Student: The target is an acyltransferase from Actinomycetota: MFPQTTIFGEKYIRIGTDTMIGSNVALSAGMMPGQECFSDPVVSIGDRVLIGRGSGIVGHLSIVIEDDVWTGHNVYITDQNQDHVE

The starting antibody Fv is: VH: EVQLVESGGGLVQPGGSLRLSCAASGFTLDDAIMHWVRQAPGKGLEWVASISSNIDVTYYADSVKGRFTISADTSKNTAYLQMNSLRAEDTAVYYCARTSARRSSGGLDYWGQGTLVTVSS VL: DIQMTQSPSSLSASVGDRVTITCRASQSIRNYLAWYQQKPGKAPKLLIYSASTLQSGVPSRFSGSRSGTDFTLTISSLQPEDFATYYCQQDFRYFVLTFGQGTKVEIK

Folding the sequences together gives this model.
Amino acid sequence: MFPQTTIFGEKYIRIGTDTMIGSNVALSAGMMPGQECFSDPVVSIGDRVLIGRGSGIVGHLSIVIEDDVWTGHNVYITDQNQDHVE
Amino acid sequence: EVQLVESGGGLVQPGGSLRLSCAASGFTLDDAIMHWVRQAPGKGLEWVASISSNIDVTYYADSVKGRFTISADTSKNTAYLQMNSLRAEDTAVYYCARTSARRSSGGLDYWGQGTLVTVSS
Amino acid sequence: DIQMTQSPSSLSASVGDRVTITCRASQSIRNYLAWYQQKPGKAPKLLIYSASTLQSGVPSRFSGSRSGTDFTLTISSLQPEDFATYYCQQDFRYFVLTFGQGTKVEIK
């Protein structure tokens, strides 16, 4: 259980092992109106990722965060055309 | 120019308390995981505690859980180890060290010089 | 818990010798292993991370390798300044660190 994390569309979100998520993080995965979702999962977070407090990850098509990525706090990550975050 | 400087070591009786400080420069604590690692005289390295202010978590070795508290003051860029209920087996040189955000799987790239804690009657 | 078993506990070698130190993890830690050098009275110094990546400023005579859960630190040609104790450390967990017991390298 990640403390104080808001999750929407969790069936489209994959989170790897030993990944840690800070407080007040929002994770959201879902299609926009009129969109057909083509990525399963829409949000893929790798192993050993650290997501800083107050951050948001909002996917509609495909967001991939590779293993060992650290974000800073209050970071917003979203897709427009399948982005890759390293 | 990354530097870690420990302070606060000394001689203390069993059951006593001591607070160690680790002043960091050349980086911000939010960009690292900070660790305390100790070394008893003539012995190997033993991990004690870790803190990430970026994700607000702390972890402790079983041998110190309930007695030691790791903390950080990001405004002073300083980590602390509050040691209570000290025992003879806590006698060691205490190092602070970091895991850098830029090398999240790159080991402990910077260490302080160490501060000696002696627990003896 | 992940245990790191390091061997040998000590060794003696001459300047110019090839020195090999091994470390075995009690479970898979992928390539998340670091090697440190510690001289008497000094803090440890990072030599190698991610099993085989040389830390900046470390001489190229140091190298690391992995075979499964077995990890090796090699010094290709031992120098007088390499007299020290060497530690492996599993870097698989960010917050629960485990060190090998150390290998003391003495120069004849």

Every structure and effect on binding discussed here is computed, not measured.

What does light-chain F92L do, numbering each chain sequentially?

Tutor: Phe92 is in CDR-L3, and its contacts are unknown because the starting antibody cannot be placed reliably on the target. The mutant is a better predicted binder and becomes the current lead. Leu92 hydrogen-bonds through its backbone to target Arg48, so the smaller side chain may act indirectly, letting the loop settle there.

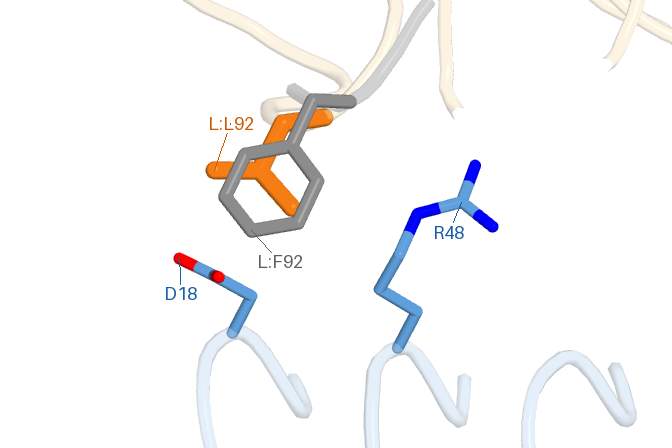
Light-chain F92L near target Asp18 and Arg48, with the old side chain gray, the new one orange and target residues blue. Only one of the repeated predictions is pictured each time, with dashes for its possible hydrogen bonds; the text follows the consensus of the predictions, so the two can differ.

Student: What about light-chain Y94A, in the same loop?

Tutor: Tyr94 lies against target Arg48, Leu50 and Trp70, and hydrogen-bonds to Trp70 and the Arg48 backbone. Alanine is expected to hurt greatly, so tyrosine stays. No dependable binding arrangement emerges, probably because a methyl group cannot cover the surface that the ring does.

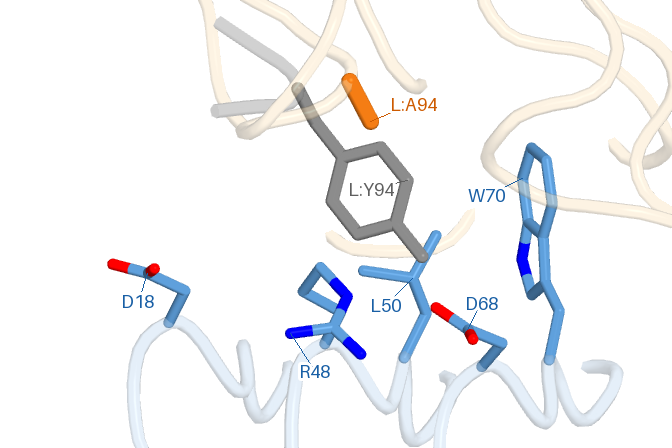
Light-chain Y94A with target Asp18, Arg48, Leu50, Asp68 and Trp70.

Student: And heavy-chain I55V?

Tutor: Ile55, in CDR-H2, touches target Met20 and Gly22. Predicted binding is essentially unchanged, and the current lead keeps isoleucine. The shorter valine still reaches Gly22 but not Met20, suggesting that this particular contact with Met20 contributes little.

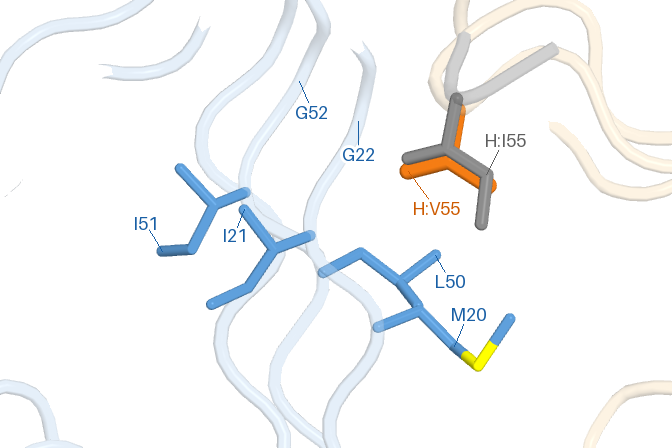
Heavy-chain I55V beside target Met20 to Gly22 and Leu50 to Gly52.

Student: How does heavy-chain R102I fare?

Tutor: Arg102, in CDR-H3, has no lasting contact with the target. The mutation is expected to enhance affinity and is carried forward. Ile102 has no lasting contact either, but heavy-chain Ser104 now rests on target Trp70 and forms hydrogen bonds with target Arg48 and the Asp68 backbone. Light-chain Tyr32 loses its hydrogen bond to Arg48. The benefit may come from repositioning the loop.

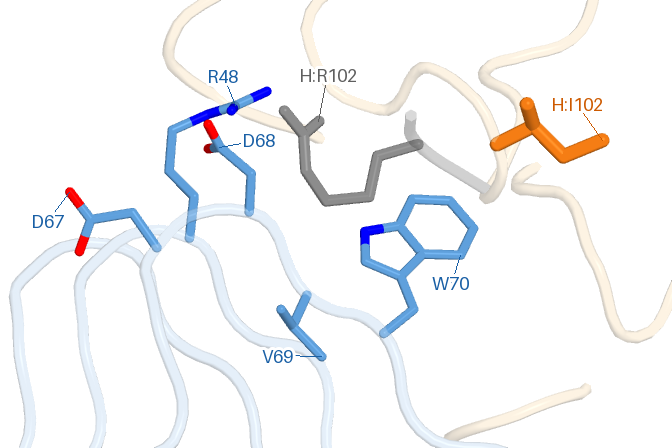
Heavy-chain R102I with target Arg48 and Asp67 to Trp70.

Student: What happens with heavy-chain S104I?

Tutor: Ser104 bonds through its own backbone to target Arg48, besides bonding to the Asp68 backbone and touching Trp70. By the model, this design is far less likely to bind, and it is set aside. It cannot be positioned with confidence. Isoleucine is bulkier and lacks a hydroxyl, which may matter as the interface is presently arranged.

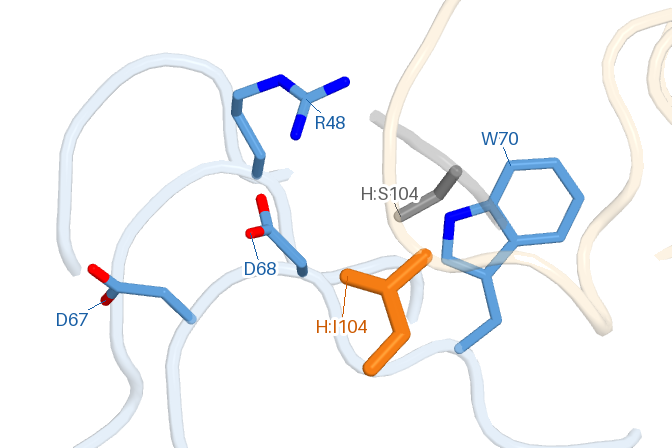
Heavy-chain S104I laid onto the current lead's pose, with target Arg48, Asp67, Asp68 and Trp70.

Student: And light-chain Y32K?

Tutor: Tyr32, in CDR-L1, sits against target Arg48 and Asp68 and hydrogen-bonds to the latter. Lysine gives a poorer predicted binder and is not kept. There is no reliable structure to inspect. Although lysine could pair with Asp68, it gives up the ring and may be repelled by Arg48.

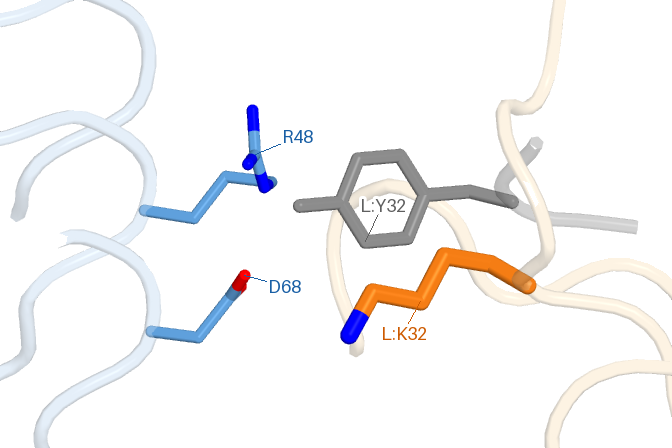
Light-chain Y32K beside target Arg48 and Asp68.

Student: What does light-chain L92E/Y94D/F95I do?

Tutor: In CDR-L3, the Leu92 backbone bonds to target Arg48, Tyr94 engages target Arg48, Leu50 and Trp70, and Phe95 touches target Met20. The combination is expected to reduce affinity sharply, so the current lead stands. The model finds no convincing complex. Removing aromatic rings and adding charges near a hydrophobic patch could both be costly, but this design cannot separate the effects.

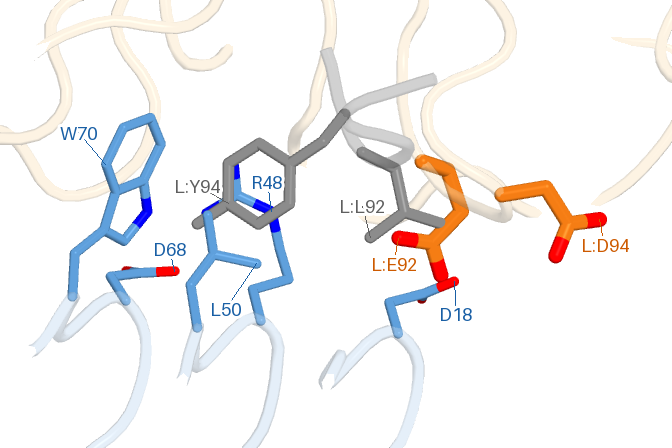
Light-chain L92E/Y94D laid onto the current lead's pose, with target Asp18, Arg48, Leu50, Asp68 and Trp70.

Student: What about heavy-chain A32G?

Tutor: Ala32, in CDR-H1, only grazes target Trp70. Glycine is expected to hurt, and alanine remains. Gly32 grazes the same residue, so the contacts do not explain the result; a more flexible loop is one possibility.

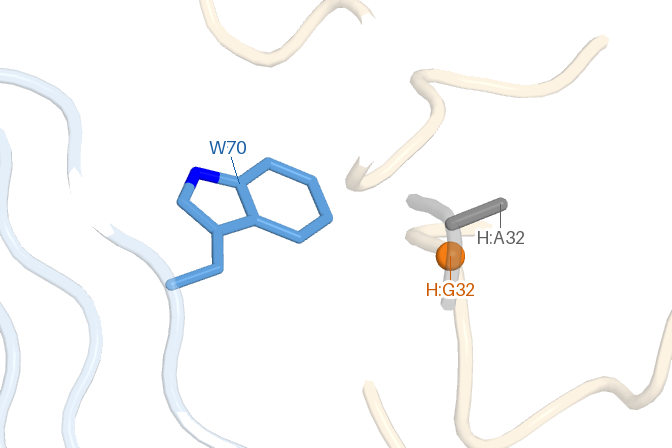
Heavy-chain A32G near target Trp70.

Student: And heavy-chain A101R?

Tutor: Ala101, in CDR-H3, rests against target Trp70. This design is more likely to bind, by the model, and becomes the current lead. Arg101 keeps that contact and adds a hydrogen bond to the Trp70 backbone. Its long side chain can probably lie along the ring while its tip reaches a backbone carbonyl.

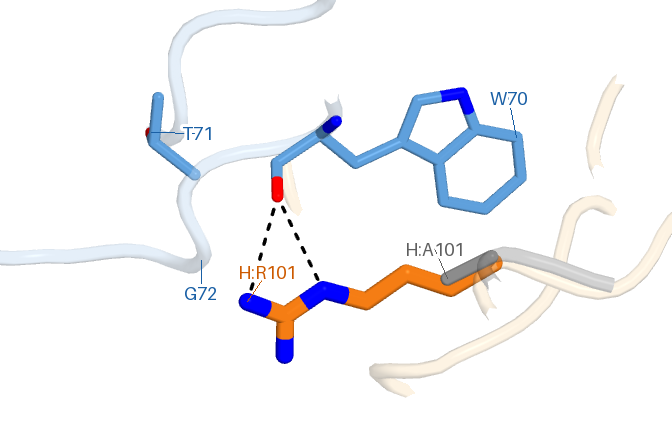
Heavy-chain A101R with target Trp70, Thr71 and Gly72.

Student: How does heavy-chain N54D/I55L/S104I fare?

Tutor: In CDR-H2, Asn54 touches target Gly72 and bonds to the backbones of Arg53 and His73, while Ile55 now touches target Met20, Gly22 and Leu50. In CDR-H3, Ser104 still engages target Arg48, Asp68 and Trp70. The result is a better predicted binder, and all three mutations are carried forward.

Asp54 keeps the asparagine's contacts, adds packing and hydrogen bonds with target Trp70 and His73, and bonds further to Arg53. Leu55 extends its reach to target Ile51, Gly52 and Trp70, and its backbone pairs with that of target Ser23. Ile104 lies against target Asp68 and Trp70 without the serine's hydrogen bonds. Elsewhere, heavy-chain Asp56 and Ser105 gain bonds to target Ser23 and Arg48, respectively, though some contacts go, including the bond from heavy-chain Asp30 to target His73.

Since S104I alone is expected to hurt greatly, a closer CDR-H2 fit may offset or accommodate it. No single mutation can take the credit.

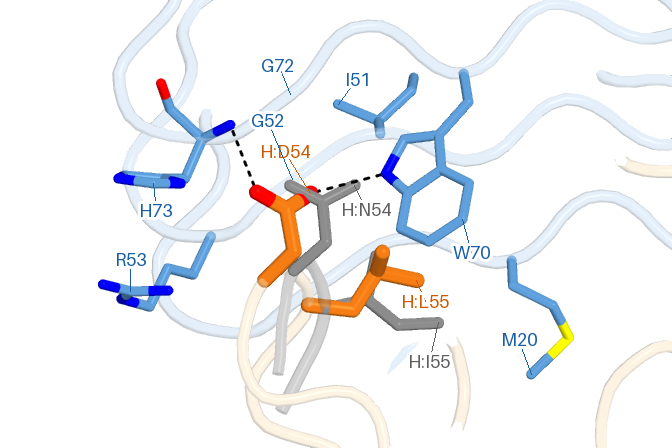
Heavy-chain N54D/I55L with target Met20, Ile51, Gly52, Arg53, Trp70, Gly72 and His73.

Student: What happens with heavy-chain S52P?

Tutor: Ser52, in CDR-H2, makes only glancing contact with target Trp70. Proline yields a much poorer predicted binder and is dropped. Pro52 touches target Met20, and light-chain Arg93 gains contact with target Asp18. However, heavy-chain Arg101 loses a bond to the target Thr71 backbone, and packing is lost between heavy-chain Asp56 and target Ser23 and between light-chain Leu92 and target Asp18. Proline's rigid backbone may distort the loop and shift the wider interface.

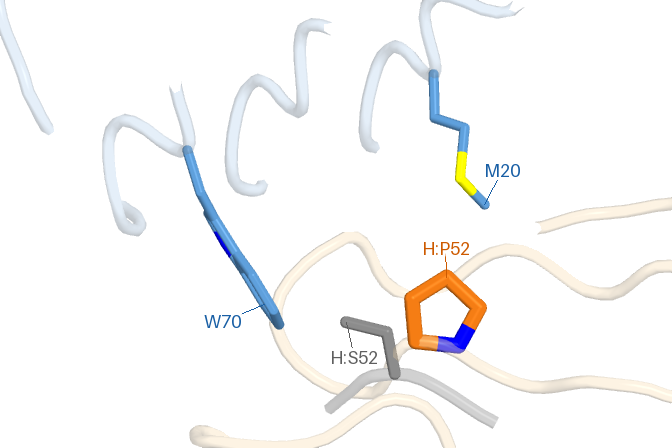
Heavy-chain S52P near target Met20 and Trp70.

Student: And light-chain Y94F?

Tutor: In the current lead, Tyr94 lies against target Arg48 and Leu50 and hydrogen-bonds to the side chain and backbone of Arg48. Expected affinity stays about the same, and tyrosine is retained. Phe94 preserves the packing without the hydrogen bonds. Taken with Y94A, this suggests that the ring matters more than the hydroxyl.

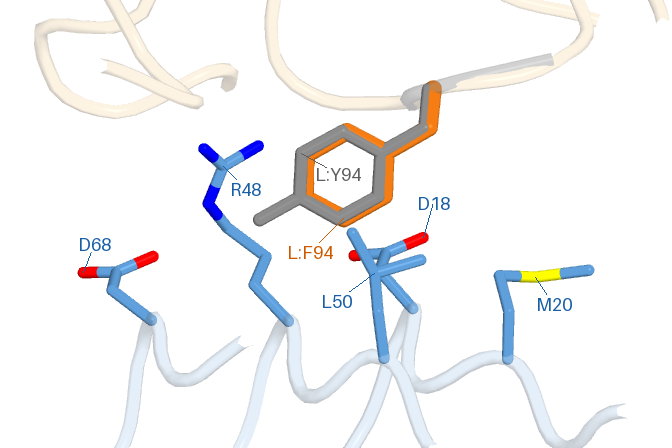
Light-chain Y94F with target Asp18, Met20, Arg48, Leu50 and Asp68.

Student: What about heavy-chain L55F/R101E together with light-chain R30N?

Tutor: Leu55 covers the patch around target Met20 and Leu50, and Arg101 rests on target Trp70 while bonding to the Trp70 and Thr71 backbones. Arg30, in CDR-L1, forms a salt bridge with target Asp47. By the model, the design is far less likely to bind, and none of it is kept. No trustworthy placement results. Phenylalanine may crowd the patch, a glutamate side chain cannot donate hydrogen bonds to carbonyls, and asparagine cannot form a salt bridge, but their shares of the loss are unknown.

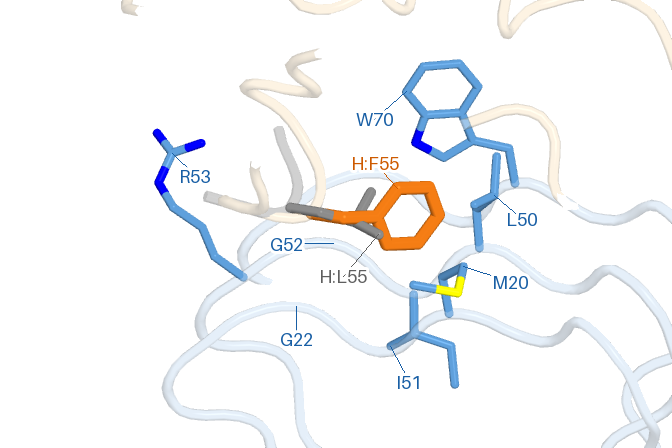
Heavy-chain L55F laid onto the current lead's pose, with target Met20, Gly22, Leu50 to Arg53 and Trp70.

Student: What does light-chain F95I do by itself?

Tutor: Phe95 leans on target Met20. The mutation is expected to reduce affinity, so phenylalanine stays. Ile95 also touches Met20, leaving no obvious explanation in the contacts. Perhaps a flat aromatic ring suits methionine's sulfur better than a branched side chain does.

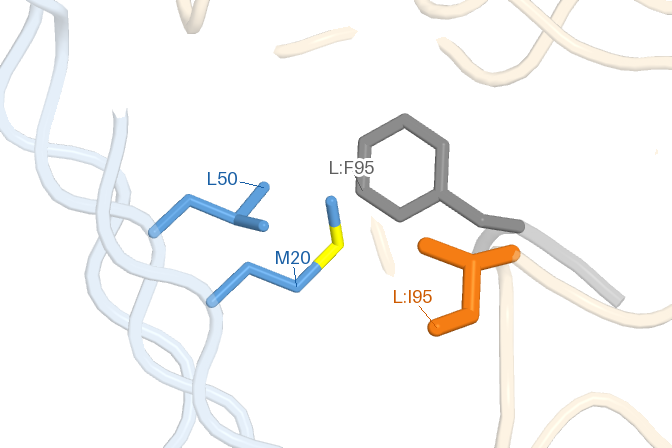
Light-chain F95I beside target Met20 and Leu50.

Student: And light-chain D91I?

Tutor: Asp91, in CDR-L3, hydrogen-bonds through its backbone to target Arg48. Isoleucine is expected to help and is adopted. Ile91 makes the same bond, so target contacts do not account for the gain. A nonpolar side chain may support the loop better from within the antibody.

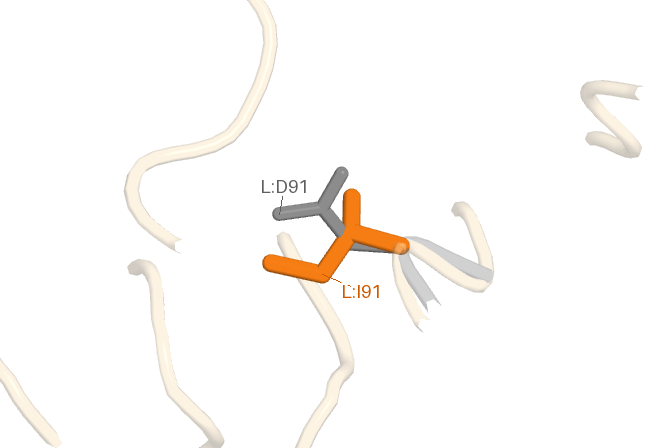
Light-chain D91I, with no target residue close enough to be drawn.

Student: Which design comes out best overall?

Tutor: The one carrying heavy-chain N54D/I55L/A101R/R102I/S104I and light-chain D91I/F92L. It is a far better predicted binder than the start, although its interface is modelled with only moderate confidence.

Its sequence is: VH: EVQLVESGGGLVQPGGSLRLSCAASGFTLDDAIMHWVRQAPGKGLEWVASISSDLDVTYYADSVKGRFTISADTSKNTAYLQMNSLRAEDTAVYYCARTSRIRISGGLDYWGQGTLVTVSS VL: DIQMTQSPSSLSASVGDRVTITCRASQSIRNYLAWYQQKPGKAPKLLIYSASTLQSGVPSRFSGSRSGTDFTLTISSLQPEDFATYYCQQILRYFVLTFGQGTKVEIK

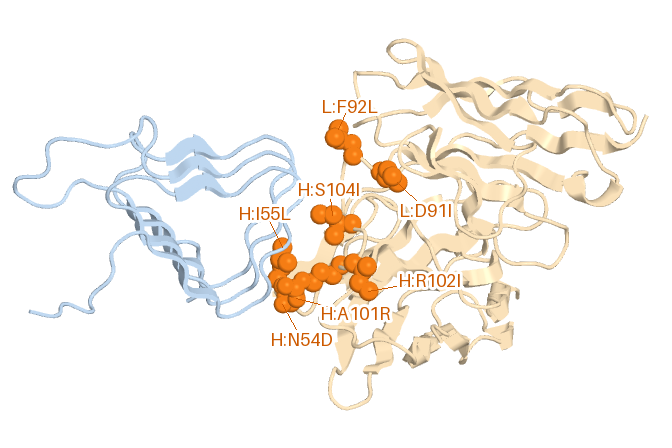
The whole final complex, with the target pale blue, the binder pale orange and side chains that differ from the start as orange spheres.

Student: So what does this target want from a binder?

Tutor: The predictions favor a heavy chain gathered around target Trp70 and a light chain gathered around target Arg48, with nonpolar side chains covering target Met20 and Leu50.

On the heavy chain, they favor a long hydrogen-bond donor, arginine, at 101. They also favor, as a set, an aspartate at 54 bonding to target Trp70 and His73, a leucine at 55 spread over the hydrophobic patch, and an isoleucine at 104.

On the light chain, they favor aromatic rings at 32, 94 and 95, with tyrosine or phenylalanine serving at 94. Light-chain Arg30 and Arg93 form salt bridges with target Asp47 and Asp18, respectively, though neither is tested alone. Aliphatic residues at light-chain 91 and 92 and heavy-chain 102 seem to help indirectly.

The predictions argue against stripping those rings, adding acidic residues to CDR-L3 while doing so, placing proline at heavy-chain 52 or glycine at heavy-chain 32, and making heavy-chain S104I without its CDR-H2 partners.